User: The target is a polyketide cyclase from Actinomycetota: MARYVGTVQSNRPADEVFEDLADFTSVAQWDPGVASCEHTGGRKGEVGCRFHVVQDTTGPDIGIDYAITEIEHPRRVVLRGTNAWLVSIDVIVVEPTATGCEVTYDATIKLKGPLALADPLMSLGLKRIGAKAKKGLTDHVNA

The starting minibinder is: QTAEQRRLYEEYREFARAFGFDPDNPEASAERLSRMSAPELEAYQDLSFSFFRAHGVSPDSPFFQAFRRAFERLIEEAEAQ

Co-folded model of the target and the binder:
Amino acid sequence: MARYVGTVQSNRPADEVFEDLADFTSVAQWDPGVASCEHTGGRKGEVGCRFHVVQDTTGPDIGIDYAITEIEHPRRVVLRGTNAWLVSIDVIVVEPTATGCEVTYDATIKLKGPLALADPLMSLGLKRIGAKAKKGLTDHVNA
Amino acid sequence: QTAEQRRLYEEYREFARAFGFDPDNPEASAERLSRMSAPELEAYQDLSFSFFRAHGVSPDSPFFQAFRRAFERLIEEAEAQ
């Protein structure tokens, strides 16, 4: 299992920031590790809304199919991503503050079967990529 | 869930401990990995590939290719010290 938790501040209203991030196609705008994210089914802003994310790797591109599994407008959304090798649970929480809002992105990745041997590498990769993703998220929610 | 999956999990845990990883602490394991020497990283890579192949992970799969590239980068970084 590998996990990343990042918290960033925004001077924008929480409701606006939440609705932008809950449309997961936005991830391609702020996460430099994401090559693309397309809406593939379901209604935006609802449970069952589906997306296809392509991760940009130094090797082949890796696709992950995400679905919104829980959503509490305008504060919290949970996305579950899957492919042949992994399950990802991504939780986005947006809390109002005195000057705007605070965004927490909490991602947990579990590698399937024998691939769990790569957990230390995945964890290190998430830690290294997470700093860039945190910067991208910060810039995005303050744009 | 199955007896085979449980045995595979036990093998993984023993392997992880042999390289000084804590299978119950991903942050500590990532920190350990970041400090491994190039020979240690090569040994971990070689054993991981053998383990993947023994359990049906194709060397042509996108995961295997991405895993190989990640190790190549780590080894290069360790050699540049």
């Amino acid at each position: 299992m590998a996990r990343y938790v990042g918290t960033v501040q925004s001077n924008r209203p929480a409701d606006e920031v939440f609705e932008d991030l809950a449309d997961f196609t936005s991830v391609a705008q702020w996460d430099p590790g994401v090559a693309s994210c397309e809406h593939t089914g379901g209604r935006k802003g609802e449970v069952g809304c589906r997306f296809h994310v392509v991760q940009d790797t130094t090797g082949p591109d890796i696709g992950i199919d995400y679905a919104i599994t829980e959503i509490e407008h305008p504060r919290r959304v949970v996305l579950r991503g899957t492919n042949a090798w992994l399950v990802s649970i991504d939780v986005i929480v947006v809390e109002p503050t005195a000057t705007g809002c605070e965004v927490t992105y909490d991602a947990t990745i579990k590698l399937k079967g024998p691939l769990a041997l790569a957990d230390p590498l995945m964890s290190l990769g998430l830690k290294r990529i997470g700093a860039k993703a945190k910067k991208g998220l910060t810039d995005h929610v303050n744009a | 869930q199955t007896a085979e999956q449980r045995r595979l999990y036990e093998e993984y845990r023993e392997f992880a401990r042999a390289f000084g990883f804590d299978p119950d602490n991903p942050e500590a394991s990532a920190e350990r990995l970041s400090r491994m020497s190039a020979p240690e990283l090569e040994a971990y890579q070689d054993l991981s590939f053998s383990f993947f192949r023994a359990h049906g992970v194709s060397p042509d799969s996108p995961f295997f290719q991405a895993f190989r590239r990640a190790f190549e980068r780590l080894i290069e970084e360790a050699e540049a010290q």

Advisor: All structures and outcomes here come from computed predictions, not from binding measurements.

User: The first round puts phenylalanine in place of binder Leu8 and leucine in place of Tyr44. Leu8, in helix 1, has no steady target contact, while Tyr44, in helix 3, hydrogen-bonds to the backbone of target Leu117. What happens?

Advisor: The variant is far inferior by the score and has no reliable placement on the target. Leucine's side chain cannot make that hydrogen bond, which may contribute.

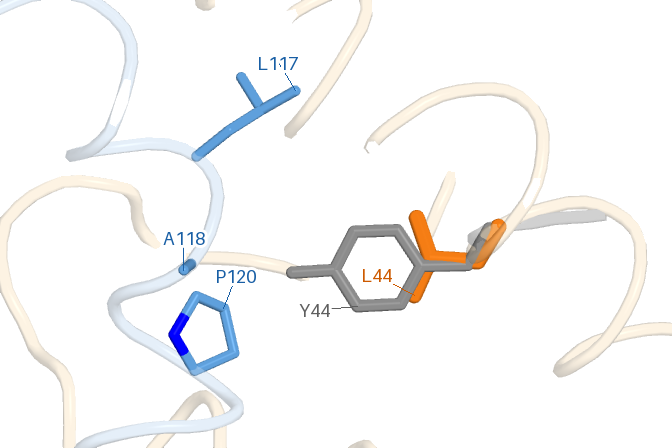
Leucine (orange) in place of Tyr44 (gray), overlaid on the earlier pose, with target Leu117, Ala118 and Pro120 (blue). Only one of the repeated predictions is pictured each time, with dashes for its possible hydrogen bonds; the text counts only contacts that most of the models share.

User: What about alanine in place of Pro62 and lysine in place of Leu74, both in helix 4? Pro62 rests against target Pro60 and Trp85, and Leu74 against target Leu121 and Leu124.

Advisor: Predicted binding is much weaker, and the new contacts are uncertain. Both swaps plausibly erode nonpolar packing.

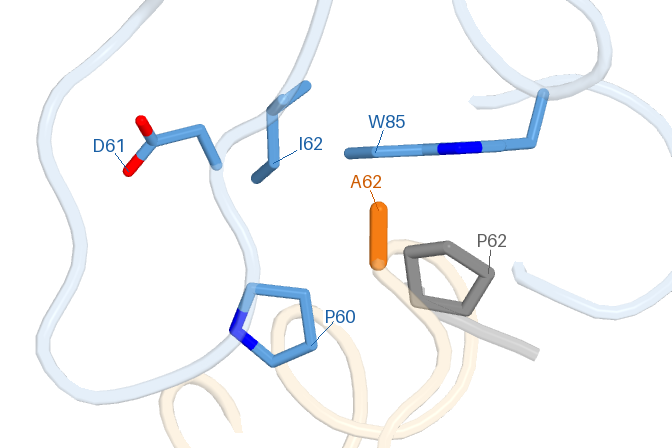
Alanine in place of Pro62, with target Pro60 and Trp85.

User: And tyrosine in place of Phe15, which touches target Leu117 from helix 1, plus aspartate in place of that same Leu74?

Advisor: By the score, this is far inferior, with no dependable pose. Both charges tried at position 74 may suit the target's leucines poorly, though neither is tested alone.

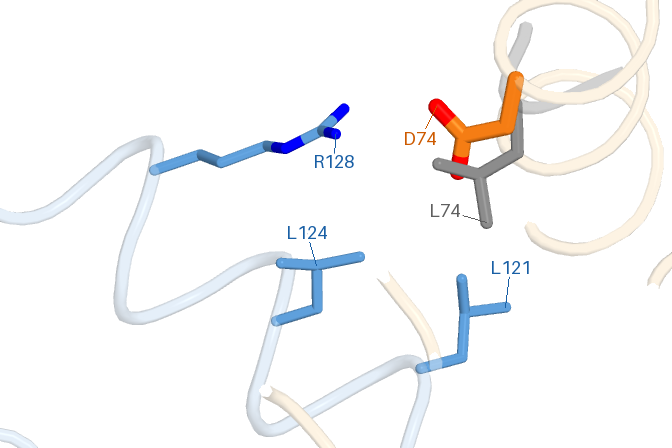
Aspartate in place of Leu74, overlaid near target Leu121, Leu124 and Arg128.

User: Next comes phenylalanine in place of Tyr12 and arginine in place of Gln65. Tyr12 meets target Ala116 and Leu117, and Gln65 meets target Pro60.

Advisor: The design is predicted to bind more weakly. Its placement is unclear, so contacts cannot say whether the lost hydroxyl or the added charge matters.

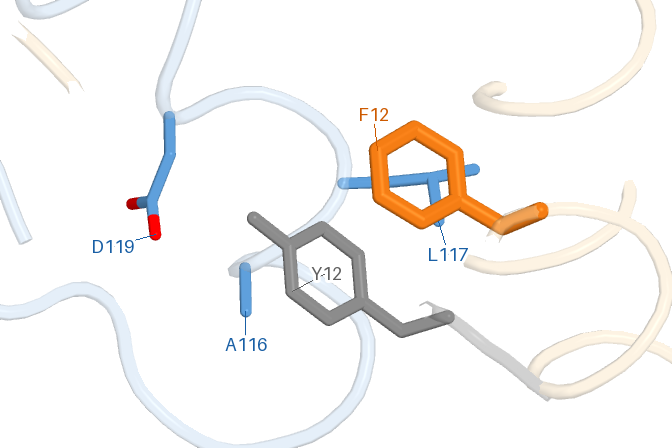
Phenylalanine in place of Tyr12, overlaid near target Ala116, Leu117 and Asp119.

User: How about leucine in place of Pro62, beside target Pro60 and Trp85, and phenylalanine in place of Glu77, which forms a salt bridge with target Arg128?

Advisor: This pair is far inferior by the score, and no clear pose emerges. Losing the charge pair, or proline's rigidity at the start of helix 4, could be responsible.

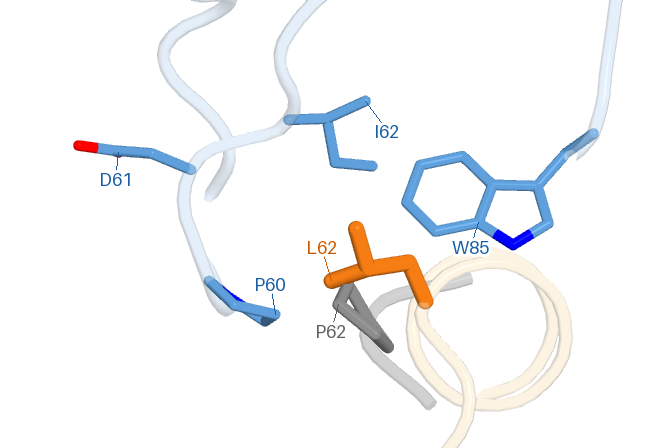
Leucine in place of Pro62, overlaid near target Pro60 and Trp85.

User: Take aspartate in place of Ser48, which grazes target Leu117, and serine in place of Phe71, which leans on target Leu121.

Advisor: Weaker binding is predicted, with uncertain geometry. Increased polarity probably suits those leucines poorly.

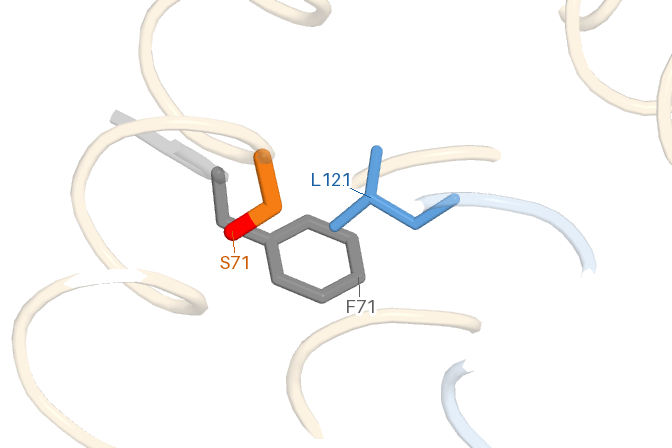
Serine in place of Phe71, with target Leu121.

User: In helix 2, what about lysine in place of Glu27 and isoleucine in place of Glu31? Glu27 has no steady partner, while Glu31 pairs with target Lys127.

Advisor: The result is far inferior by the score and cannot be placed reliably. Removing a salt bridge while adding positive charge may be costly near that target lysine.

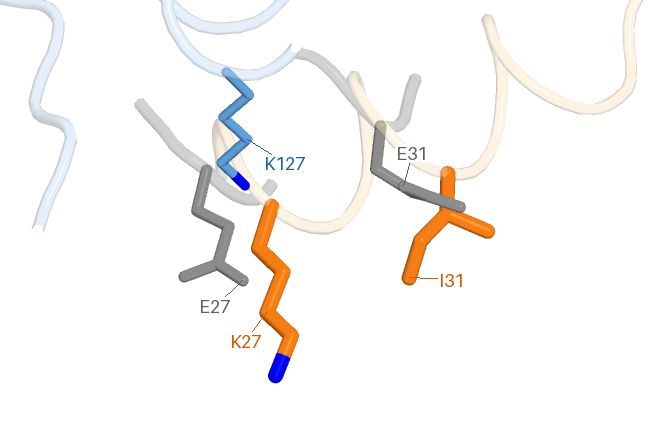
Lysine and isoleucine in place of Glu27 and Glu31, with target Lys127.

User: And glutamate in place of Ala66 with valine in place of Arg69, in helix 4? Ala66 brushes target Pro60 and Ile62, and Arg69 skims target Thr58 and Gly59.

Advisor: Binding is predicted to be much weaker. There is no trustworthy pose, and such light original contacts do not explain the drop.

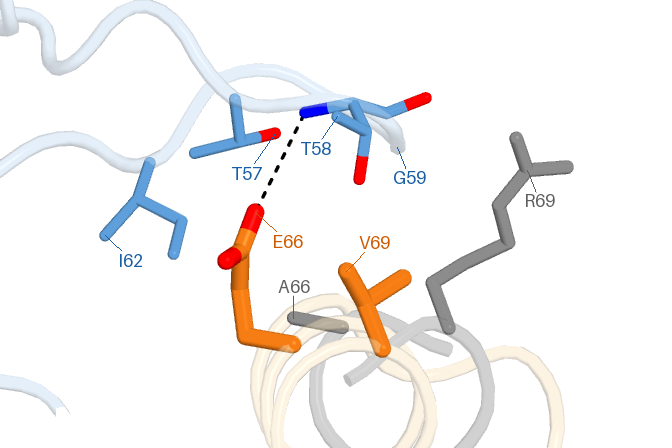
Glutamate and valine in place of Ala66 and Arg69, with target Thr58, Gly59 and Ile62.

User: This round has glutamine in place of Glu27, which lacks steady contact, and tyrosine in place of Glu77, the partner of target Arg128.

Advisor: It is far inferior by the score, with its contacts unresolved. Both swaps remove negative charge, which likely complements this basic stretch of the target.

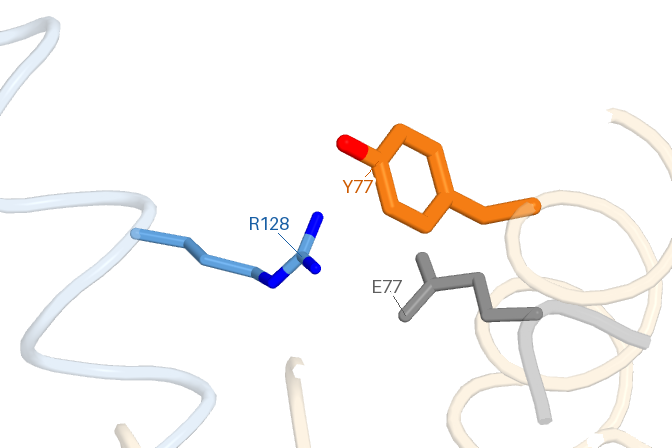
Tyrosine in place of Glu77, with target Arg128.

User: What about isoleucine in place of Leu33, nestled against target Pro120, Leu121 and Leu124, with leucine in place of the salt-bridging Glu77?

Advisor: Much weaker binding is predicted, without a settled pose. The missing salt bridge is again a suspect, though isoleucine's branching may also disturb helix 2.

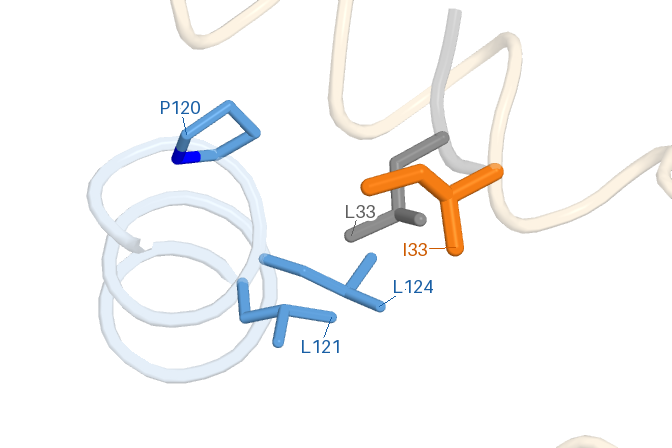
Isoleucine in place of Leu33, with target Pro120, Leu121 and Leu124.

User: Then asparagine in place of that same Leu33, and valine in place of Phe51, which covers target Pro114 and Leu117 from helix 3?

Advisor: The variant is far inferior by the score, so the starting sequence remains the best design so far. Its placement is uncertain, but a polar amide and a smaller side chain probably cover these nonpolar surfaces poorly.

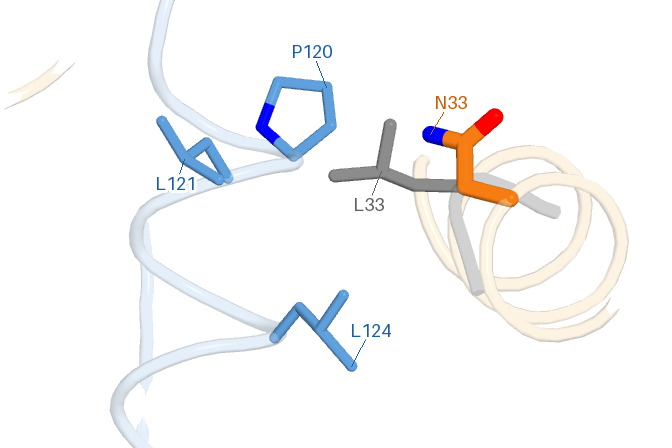
Asparagine in place of Leu33, overlaid near target Pro120, Leu121 and Leu124.

User: Next is alanine in place of Ser34, which touches target Leu124, and leucine in place of Phe63, which touches target Trp85, Leu111 and Leu115.

Advisor: This is predicted to bind more tightly and becomes the best design so far, carrying both swaps forward. Ala34 still meets target Leu124, Leu63 keeps target Trp85, and binder Phe67 picks up target Leu111 and Leu115. The smaller leucine may make room for Phe67, and alanine may better suit its nonpolar neighbor, but their effects cannot be separated.

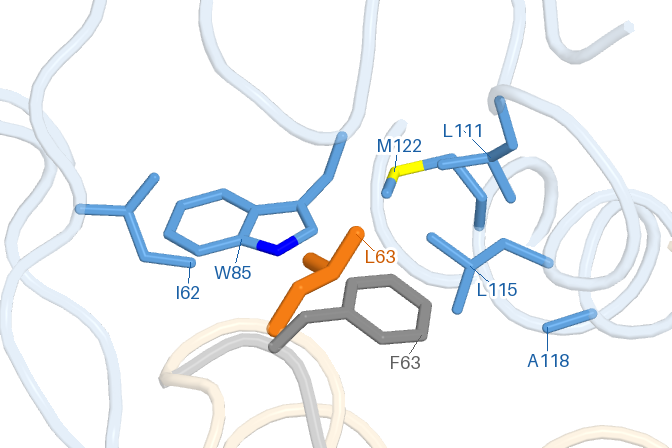
Leucine in place of Phe63, with target Trp85, Leu111 and Leu115.

User: How about phenylalanine in place of His55, which contacts target Pro114, and serine in place of Phe67, which spans target Leu111, Leu115, Ala118, Leu121 and Met122?

Advisor: By the score, it is far inferior to the best design so far. No reliable pose appears, but serine presumably leaves that broad hydrophobic patch unfilled.

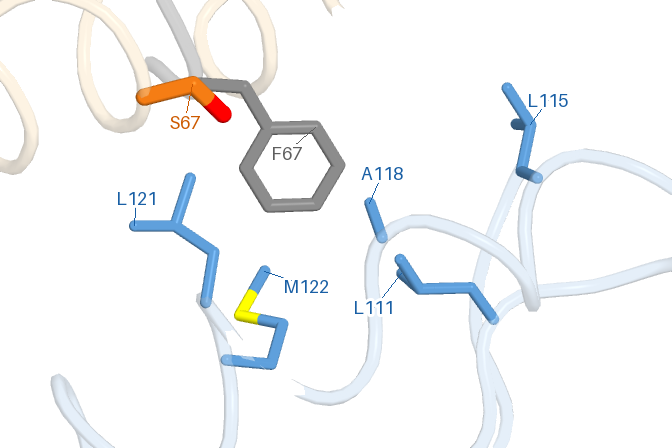
Serine in place of Phe67, with target Leu111, Leu115, Leu121 and Met122.

User: And leucine in place of Phe51, against target Pro114 and Leu117, with tyrosine in place of Phe64, which has no steady target contact?

Advisor: The design is predicted to bind more weakly. Leu51 keeps target Leu117, but it and binder Leu8 both lose target Pro114, while Tyr64 gains no partner. Leucine may lack the ring's reach.

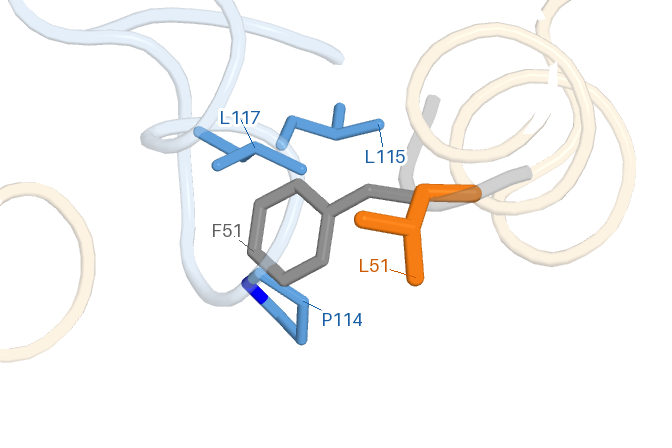
Leucine in place of Phe51, with the old binder overlaid, near target Pro114, Leu115 and Leu117.

User: Take threonine in place of Tyr12 and glycine in place of Ala30. Tyr12 touches target Ala116 and Leu117 and now hydrogen-bonds to target Asp119, while Ala30 touches target Ser123 and Leu124.

Advisor: This is far superior by the score, and both swaps join the best design so far. Thr12 retains only target Leu117, Gly30 grazes target Pro120 and Leu124, and the backbone of binder Pro26 gains a hydrogen bond to target Ser123. Smaller side chains may let helix 2 settle closer, though the contacts explain the gain only partly and neither swap is isolated.

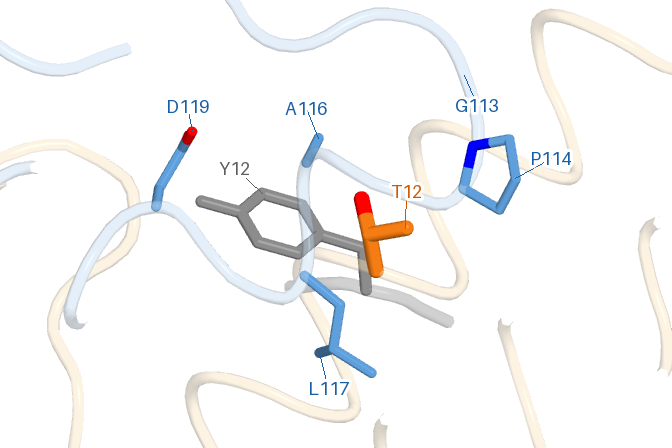
Threonine in place of Tyr12, with target Ala116, Leu117 and Asp119.

User: What about glycine in place of Glu27, now brushing target Ser123, and serine in place of Phe67, still on the patch around target Leu115 and Leu121?

Advisor: Predicted binding is much weaker, and the pose is uncertain. Both rounds with Ser67 fare badly, which points toward the lost ring, although each includes another swap.

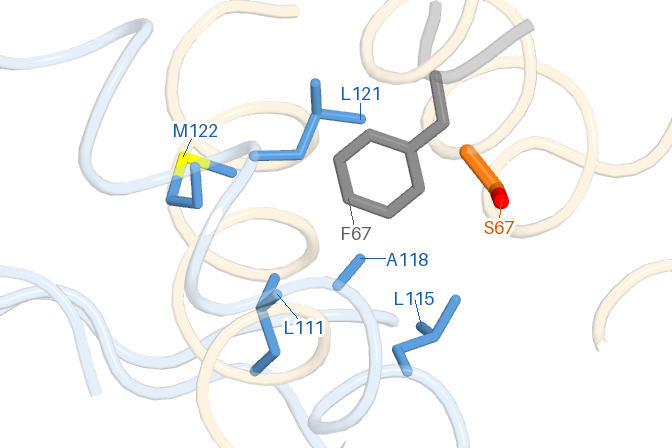
Serine in place of Phe67, overlaid near target Leu111, Leu115, Leu121 and Met122.

User: And isoleucine in place of loop residue Ser61, with asparagine in place of Leu63? Both touch target Trp85, and Leu63 now also reaches target Leu115.

Advisor: The variant is inferior by the score. Both new residues meet target Trp85 and binder Val57 gains target Pro114, but Asn63 loses target Leu115. A polar amide may fit this hydrophobic spot less well.

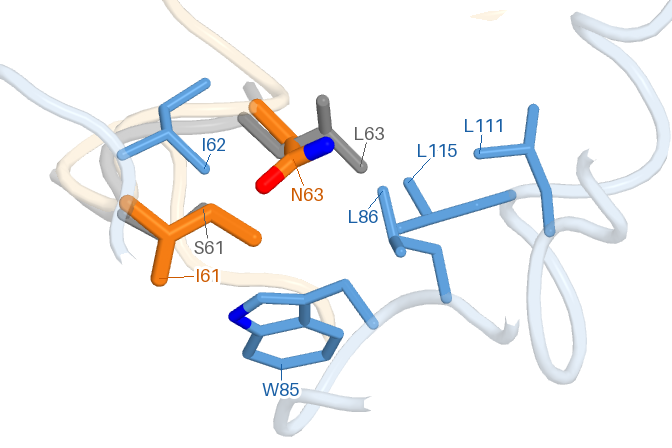
Isoleucine and asparagine in place of Ser61 and Leu63, with target Trp85, Leu111 and Leu115.

User: Which design is best overall?

Advisor: The one carrying Thr12, Gly30, Ala34 and Leu63, predicted to bind far more tightly than the start: QTAEQRRLYEETREFARAFGFDPDNPEASGERLARMSAPELEAYQDLSFSFFRAHGVSPDSPLFQAFRRAFERLIEEAEAQ

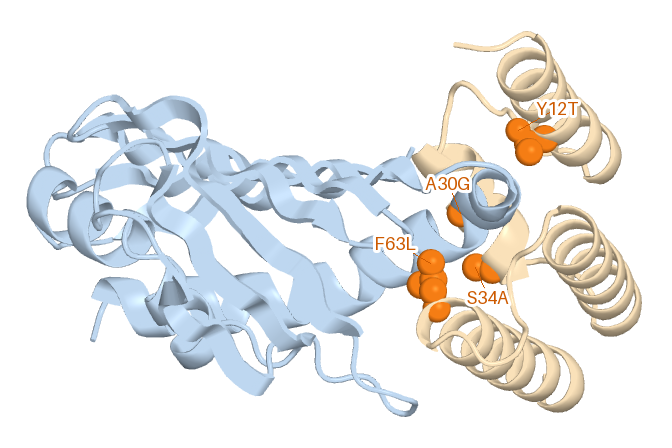
The final complex, with the target pale blue, the binder pale orange and the changed side chains as orange spheres.

User: What does this target want from a binder?

Advisor: The predictions favor nonpolar cover over the target's helical stretch from Pro114 to Leu124. The binder supplies it with phenylalanines at 15, 51, 52, 67 and 71 and leucines at 33 and 74, while its Pro62 and Leu63 meet target Trp85. Around that core, binder Glu31 and Glu77 pair with target Lys127 and Arg128, and binder Tyr44 hydrogen-bonds to the target backbone.

Smaller residues are favored at binder positions 12 and 30 together, as is Ala34 combined with Leu63. Since all swaps come in pairs, single-position lessons remain inferences, but the predictions argue against putting polar or charged groups in the hydrophobic core, shrinking Phe51 or Phe67, or removing either salt bridge.